# A helical minibinder against a Brevundimonas DnaA C-terminal domain-containing protein

The binder covered a long helical surface, with a stripe of leucine, isoleucine and alanine side chains bordered by charged and polar ones. That surface belongs to the target, a chromosomal replication initiator DnaA C-terminal domain-containing protein from Brevundimonas. All structures and binding outcomes here were computed, and none was checked by experiment.

Target sequence: MTSPNRITGRAVVEFVAMRFDVSLNDLIGPRRNRKPTRARQFAMFAMKTLCPHLSYPAIGRVLGGRDHTTILHGCRKIEELIAAGEFADDVRRLSEWFDRESLAAQIVDAEQRLESLRTIQKHLTLVSA

Starting binder: SKRIQKLIEQSEAYLDEAERLKEIAAEIDDKPNVDEDDFKLLRRLLKEIKEQMANAEEKYEEIIEELKKQ

Predicted structure:
């Protein structure tokens, strides 16, 4: 069961694959596929930004076992390109998706937690009677 | 005891309010087009929901401490 307040690295990669119109397998699968290089680097950046619970080595494992230095260089390259004016729409769409996705998960968590608290309340009421 | 019953009533009020707010948040999130103002409202609602639930939990802890005295 996914944590309500945590977006997984896999979910980020899936969004980036859809956004950049590349196959998920090309992002996650074997190294050496050059065509989706920017999409893969953007996924590294997105996970670094949105998934603070993931270390660079963990991000690499999500992306087919890539080394942490590859992740570091990919993040830096995307940050450089963003500063140069590239990916502005992609960054905006990523942020919008993340905001909606994390808030939706928090609503689910609130429902589950309320149900749990109601159960505790009923128990405390019975024990106190 | 009257103190424990009061604490139960307080916790119930907090959970009732949290439920009401959660239903509003769910309705907004279910809209086909959730704009920036909707997202801001959702964030505020979720913060308040968490506060109501935390208040209820605080009352549960007080009830448990009172029961230990008895």
């Amino acid at each position: 069961m996914t944590s309500p307040n945590r977006i997984t690295g896999r979910a980020v990669v899936e969004f980036v694959a859809m956004r950049f119109d590349v196959s998920l397998n090309d992002l996650i699968g074997p190294r050496r596929n050059r065509k989706p290089t920017r999409a893969r680097q953007f996924a590294m950046f997105a996970m670094k930004t949105l998934c603070p619970h993931l270390s660079y080595p963990a991000i690499g494992r999500v992306l087919g076992g890539r080394d942490h230095t590859t992740i570091l260089h990919g993040c830096r390259k995307i940050e450089e390109l963003i500063a140069a004016g590239e990916f502005a729409d992609d960054v905006r769409r990523l942020s919008e998706w993340f905001d909606r996705e994390s808030l939706a998960a928090q609503i689910v968590d609130a429902e589950q937690r309320l149900e749990s608290l109601r159960t505790i309340q009923k128990h405390l009421t019975l024990v106190s009677a | 005891s009257k103190r424990i019953q009061k604490l139960i009533e307080q916790s119930e009020a907090y959970l009732d309010e949290a439920e009401r707010l959660k239903e509003i948040a769910a309705e907004i999130d279910d809209k086909p087009n959730v704009d920036e103002d909707d997202f801001k409202l959702l964030r505020r609602l979720l913060k308040e929901i968490k506060e109501q639930m935390a208040n209820a939990e605080e009352k549960y802890e007080e009830i448990i401490e009172e029961l230990k005295k008895q």

The 70-residue binder laid two helices along target residues 96 to 128, so positions up to 70 below are the binder's and higher ones are the target's. Each trial mutated the template, meaning the best design so far.

## The helix 1 face

Trial 1 combined I8→V, D16→A and A18→R, and the predicted interface was far less stable. In the template, I8 had touched T125 and made a backbone hydrogen bond with Q121, D16 had paired with R118, and A18 had rested against L114. The variant could not be placed reliably on the target. A bulky arginine may have crowded L114, but no mutation was isolated.

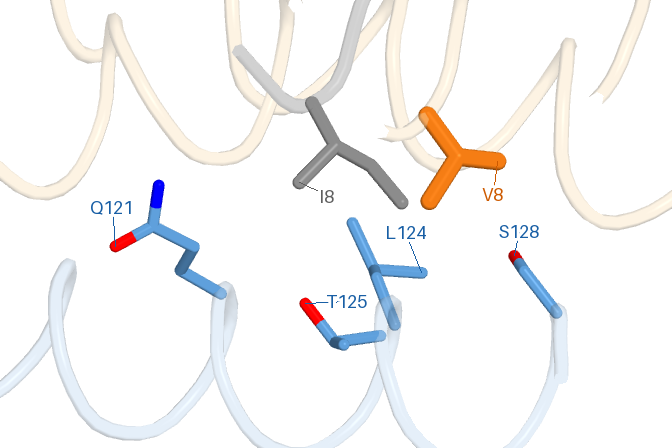
I8→V, overlaid on the template's pose near target Q121, L124, T125 and S128, with the old side chain gray, the new one orange and target residues blue. The close-ups each come from a single predicted structure, whose polar contacts are dashed; the text counts only contacts that most of the models share.

In trial 2, A25→V appeared to leave the modelled binder no better or worse at binding. Valine met I107 as alanine had, while D29 lost its contact there, so the extra bulk seemed to add little. The template kept alanine.

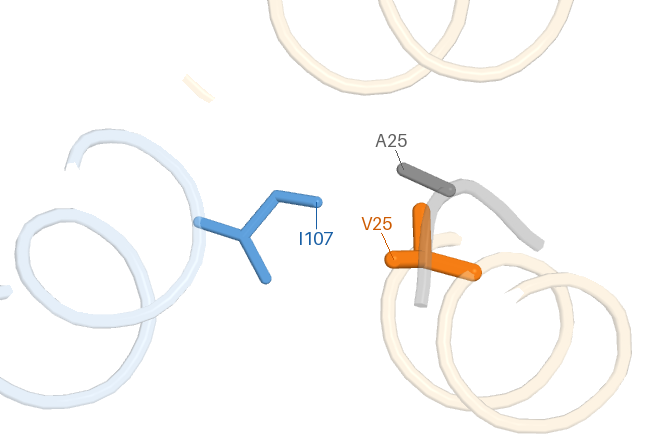
A25→V beside target I107.

The predicted outcome of trial 3, E19→K, was a wash. Glutamate had sat near the like-charged E111, whereas lysine lay against L114. L15 also replaced A18 as a partner of L114. Removing an apparent repulsion brought no clear benefit, and the mutation was dropped.

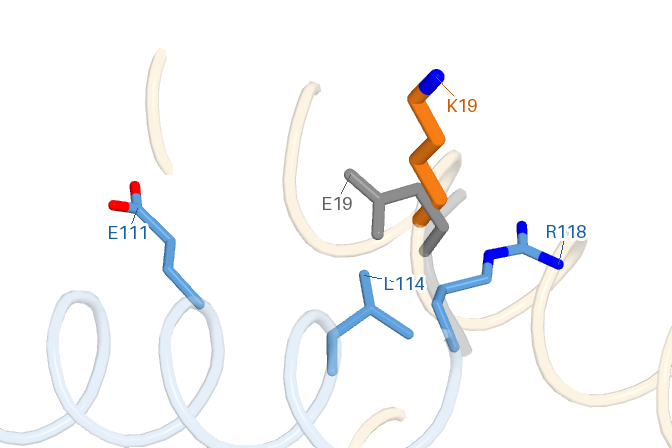
E19→K near target E111, L114 and R118.

Trial 4, with D16→P, D29→E and K50→I, had no clear effect on computed binding. Proline gave up the salt bridge to R118, but E19 formed one instead, perhaps compensating. E29 still touched I107 but approached the negative E111, and I50 on helix 2 lost lysine's hydrogen bond to Q106. Q5 gained a hydrogen bond to the target backbone while Y60 lost one. The template stayed unchanged.

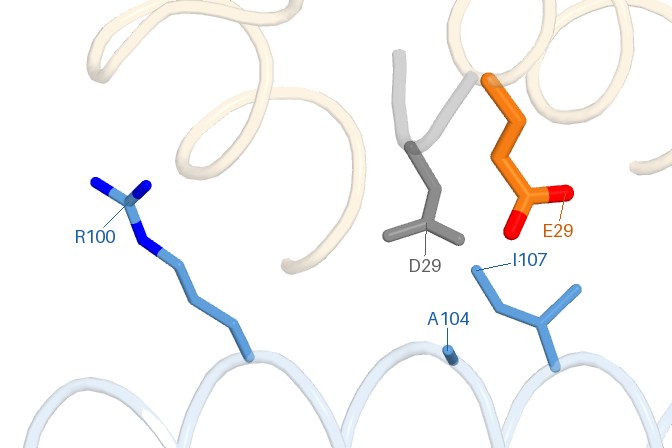
D29→E near target R100, A104 and I107.

## Helix 2 and the target's charged edge

After E57→G in trial 5, the modelled interface was plausibly as stable as before. Glutamate had formed a salt bridge with R113 and leaned on L117, while glycine made no lasting contact. Those interactions seemed dispensable, perhaps because water competes for exposed charges. Glycine was not carried forward.

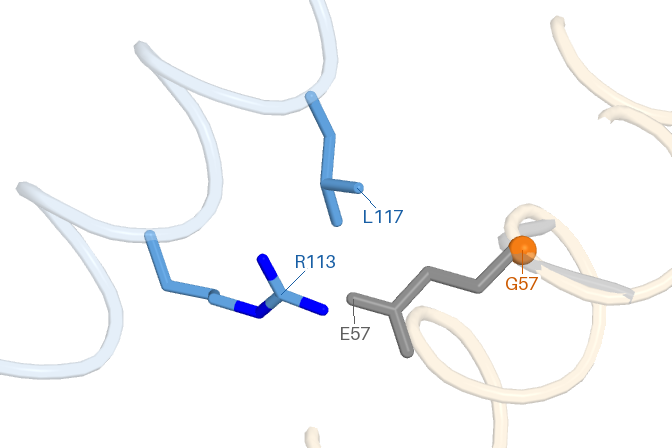
E57→G beside target R113 and L117.

In trial 6, F39→R appeared to make the modelled binder better at binding. Near the start of helix 2, phenylalanine had lain against D99, R100 and L103. Arginine kept the L103 contact and formed a salt bridge with D99, while D29 gained a salt bridge and a backbone hydrogen bond with R100. Arginine probably suited this boundary because its hydrocarbon stem could cover leucine while its charged tip reached aspartate. This variant became the template.

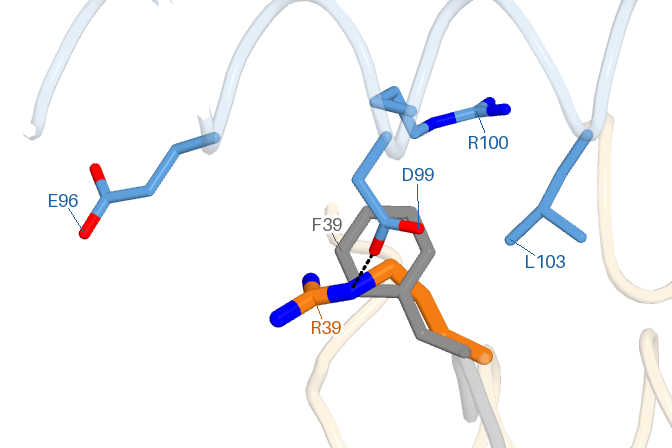
F39→R among target E96, D99, R100 and L103.

## Along the hydrophobic stripe

Against that template, trial 7, L46→F, was a predicted loss. Leucine had fitted against Q106 and I107, and the ring reached L103 as well. However, A25 lost I107, and the D29–R100 and R39–D99 salt bridges disappeared. The larger side chain may have wedged its neighbours away from their partners, and L46 stayed.

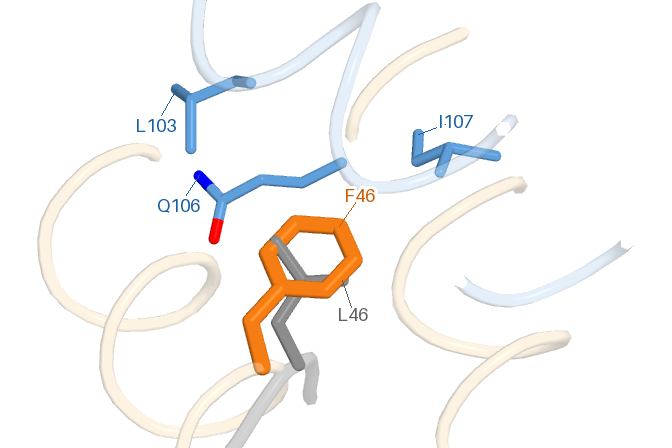
L46→F against target L103, Q106 and I107.

Trial 8 brought E12→K, L15→Y and L46→K, which greatly weakened predicted binding. E12 had only grazed the target, but L15 had covered L117 and R118, and L46 had covered Q106 and I107. No dependable bound arrangement emerged for this rejected variant. Extra bulk at 15 or a charge at 46 could each have disrupted packing on the stripe.

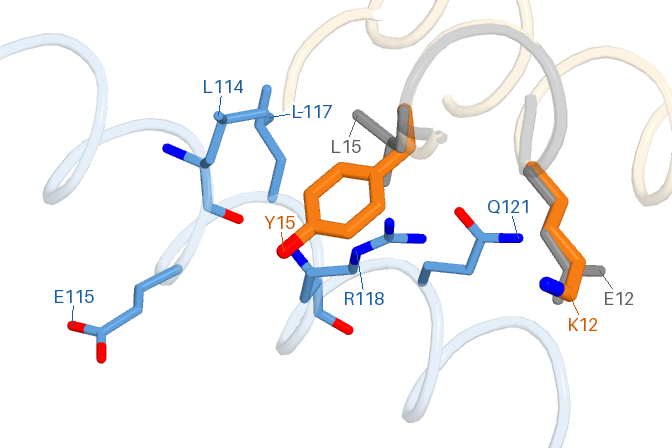
L15→Y and E12→K, overlaid on the template's pose near target L114, E115, L117, R118 and Q121.

With Y60→F in trial 9, the computed interface was about as stable as before. The ring still contacted L117, I120, Q121 and L124, but the hydrogen bond to the L117 backbone went with the hydroxyl. L15 gained a backbone hydrogen bond with R118. Ring packing therefore seemed to matter more than the hydroxyl, though the template kept tyrosine.

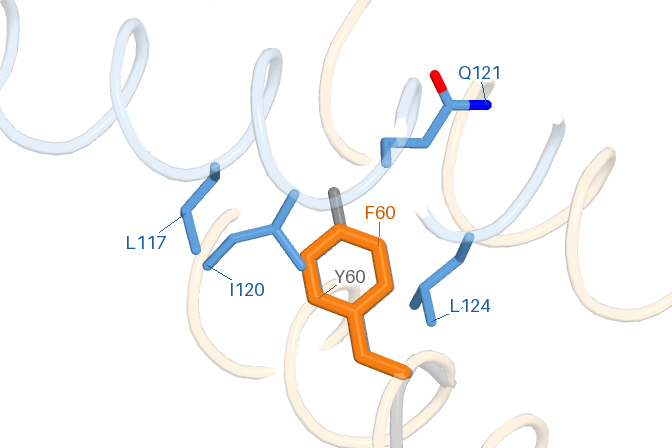
Y60→F against target L117, I120, Q121 and L124.

## The binder's termini and the adjoining stripe

In trial 10, I64→M left the binder neither better nor worse in the model. Both side chains, near the end of helix 2, only brushed L124. The flexible methionine found no new partner and was not kept.

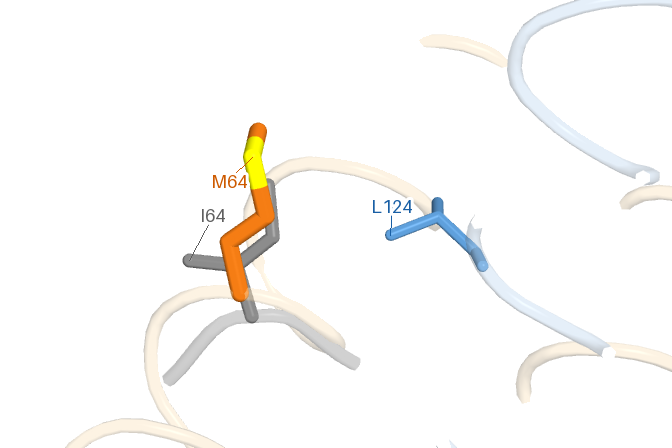
I64→M beside target L124.

The predicted result of trial 11, combining I4→V, I8→R and I49→F, was a large loss. Position 4 stayed marginal, R8 kept T125 and hydrogen-bonded to S128, and F49 settled against A110 and L114. Meanwhile A18 lost L114, A25 lost I107, and D29 lost its backbone hydrogen bond with R100. The new ring may have displaced helix 1, although the other mutations could have contributed. All were discarded.

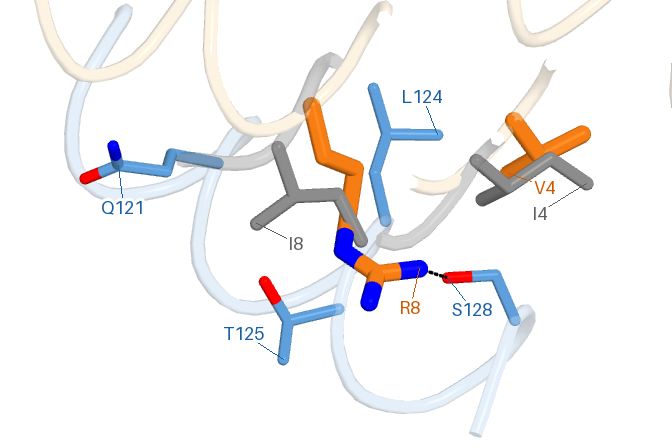
I8→R and I4→V near target Q121, L124, T125 and S128.

Trial 12, with L15→A, E19→D and L42→F, sharply weakened computed binding. L15 had lain against L117 and R118, L42 had touched L103, and E19 had been peripheral. The variant had no trustworthy placement, so its contacts could not explain the result. Shortening L15 plausibly removed useful hydrophobic surface. The template stood.

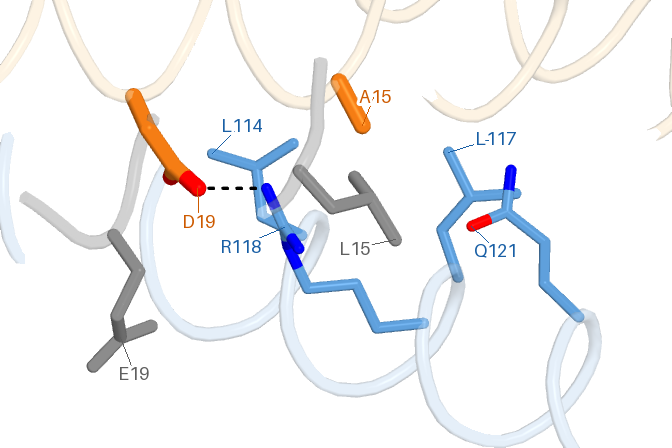
L15→A and E19→D near target L114, L117, R118 and Q121.

After L46→F, Y60→F and I64→P in trial 13, the modelled interface was much less stable. F46 again reached L103 while A25 lost I107, F60 kept its packing without the hydrogen bond, and P64 had no persistent contact. Alone, L46→F had been a smaller loss and Y60→F neutral, so proline may have added damage by distorting helix 2. Nothing was retained.

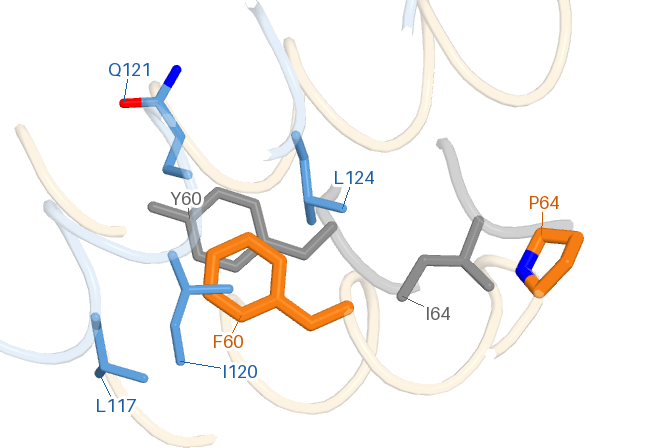
Y60→F and I64→P near target L117, I120, Q121 and L124.

## The flanks and centre of the site

In trial 14, I8→K, K22→R and R43→M appeared to leave the modelled binder worse at binding. K8 traded its Q121 and T125 contacts for a hydrogen bond to S128, while R22 kept lysine's partners, E111 and L114. M43 touched L103 but could not pair with D99, and R39 lost its bridge to D99 too. L67 reached S128 as I63 left L124. Losses at either end could have been responsible, and the template was kept.

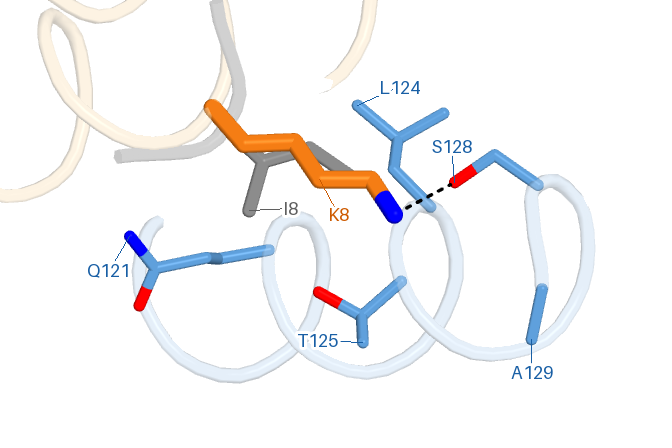
I8→K near target Q121, L124, T125, S128 and A129.

For trial 15, D29→V, M53→F and L67→M, the predicted outcome was a gain. V29 exchanged the R100 salt bridge for packing against that residue, keeping its backbone hydrogen bond and its contacts with A104 and I107. In the centre, F53 added A110 to methionine's partners R113, L114 and L117. M67 rested on V127, which leucine had only skimmed. L15 and E19 took over from A18 and K22 at L114, and K50 lost its hydrogen bond to Q106. Broader hydrophobic coverage probably outweighed the polar losses, though no single mutation could be credited. All three entered the template.

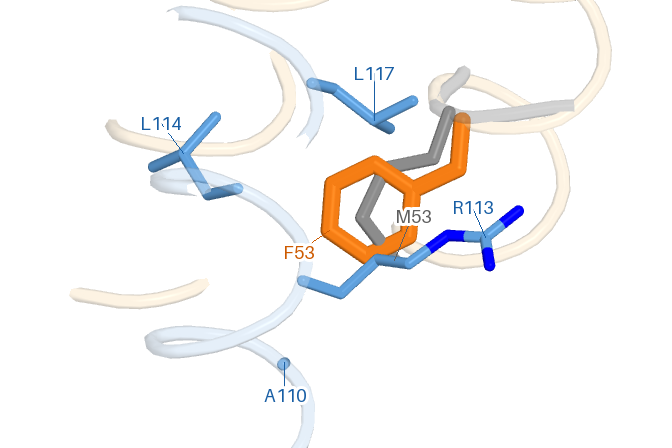
M53→F against target A110, R113, L114 and L117.

Trial 16, with L42→F, F53→I and E57→Q, weakened predicted binding. F42 spread from L103 onto Q106 and I107, but I53 no longer reached A110, and Q57 lost the R113 salt bridge. Helix 1 gained some contacts and lost others, including the E19–R118 bridge. Since E57→G had been tolerated in an earlier template, positions 42 and 53 were the likelier causes. The variant was set aside.

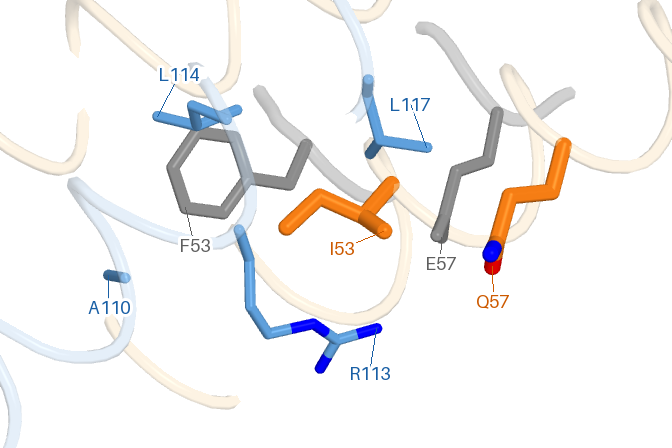
F53→I and E57→Q near target A110, R113, L114 and L117.

After L15→A, R39→N and F53→L in trial 17, the computed interface was plausibly less stable. A15 scarcely reached the target, N39 kept L103 but lost D99, and L53 lost L117. I8 also shifted from Q121 and T125 to L124. Each smaller side chain gave up contacts, so the cost may have been shared, and none was adopted.

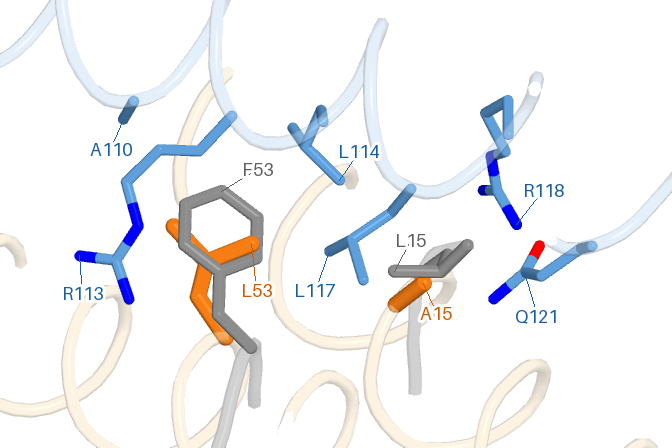
F53→L and L15→A near target A110, R113, L114, L117, R118 and Q121.

## The whole interface

The best design came from trial 15 and carried D29→V, F39→R, M53→F and L67→M. Its interface was confidently modelled, and its predicted binding was far better than the starting design's.

Final binder: SKRIQKLIEQSEAYLDEAERLKEIAAEIVDKPNVDEDDRKLLRRLLKEIKEQFANAEEKYEEIIEEMKKQ

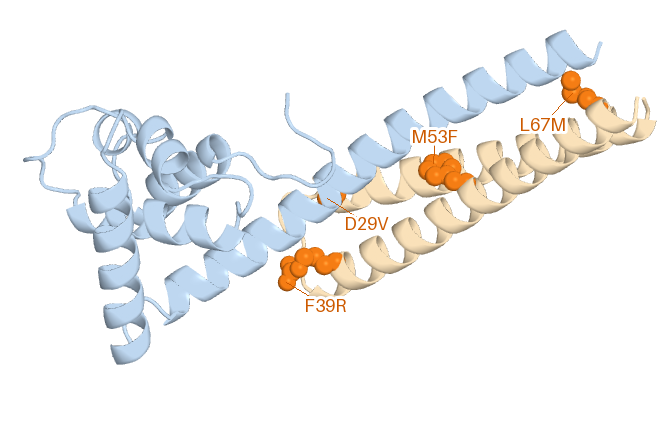
The final complex, with the target pale blue, the binder pale orange and side chains differing from the start as orange spheres.

The predictions favored hydrophobic cover along the target's stripe: L42 on L103, L46 on I107, L15 on L114 and L117, and an aromatic ring at 60 spanning L117 to L124. V29, F53 and M67 were favored as a set. At the charged end, the preferred arrangement had arginines at 39 and 43 facing D99, with F39→R the only individually demonstrated gain in the models. Positions 19, 25, 57 and 64 each tolerated a single substitution.

The predictions disfavored phenylalanine at 46, despite its wider reach. Less directly, combined mutations argued against shrinking L15 or F53, adding rings at 15, 42 or 49, placing positive charges at 8, 18 or 46, and putting proline at 64.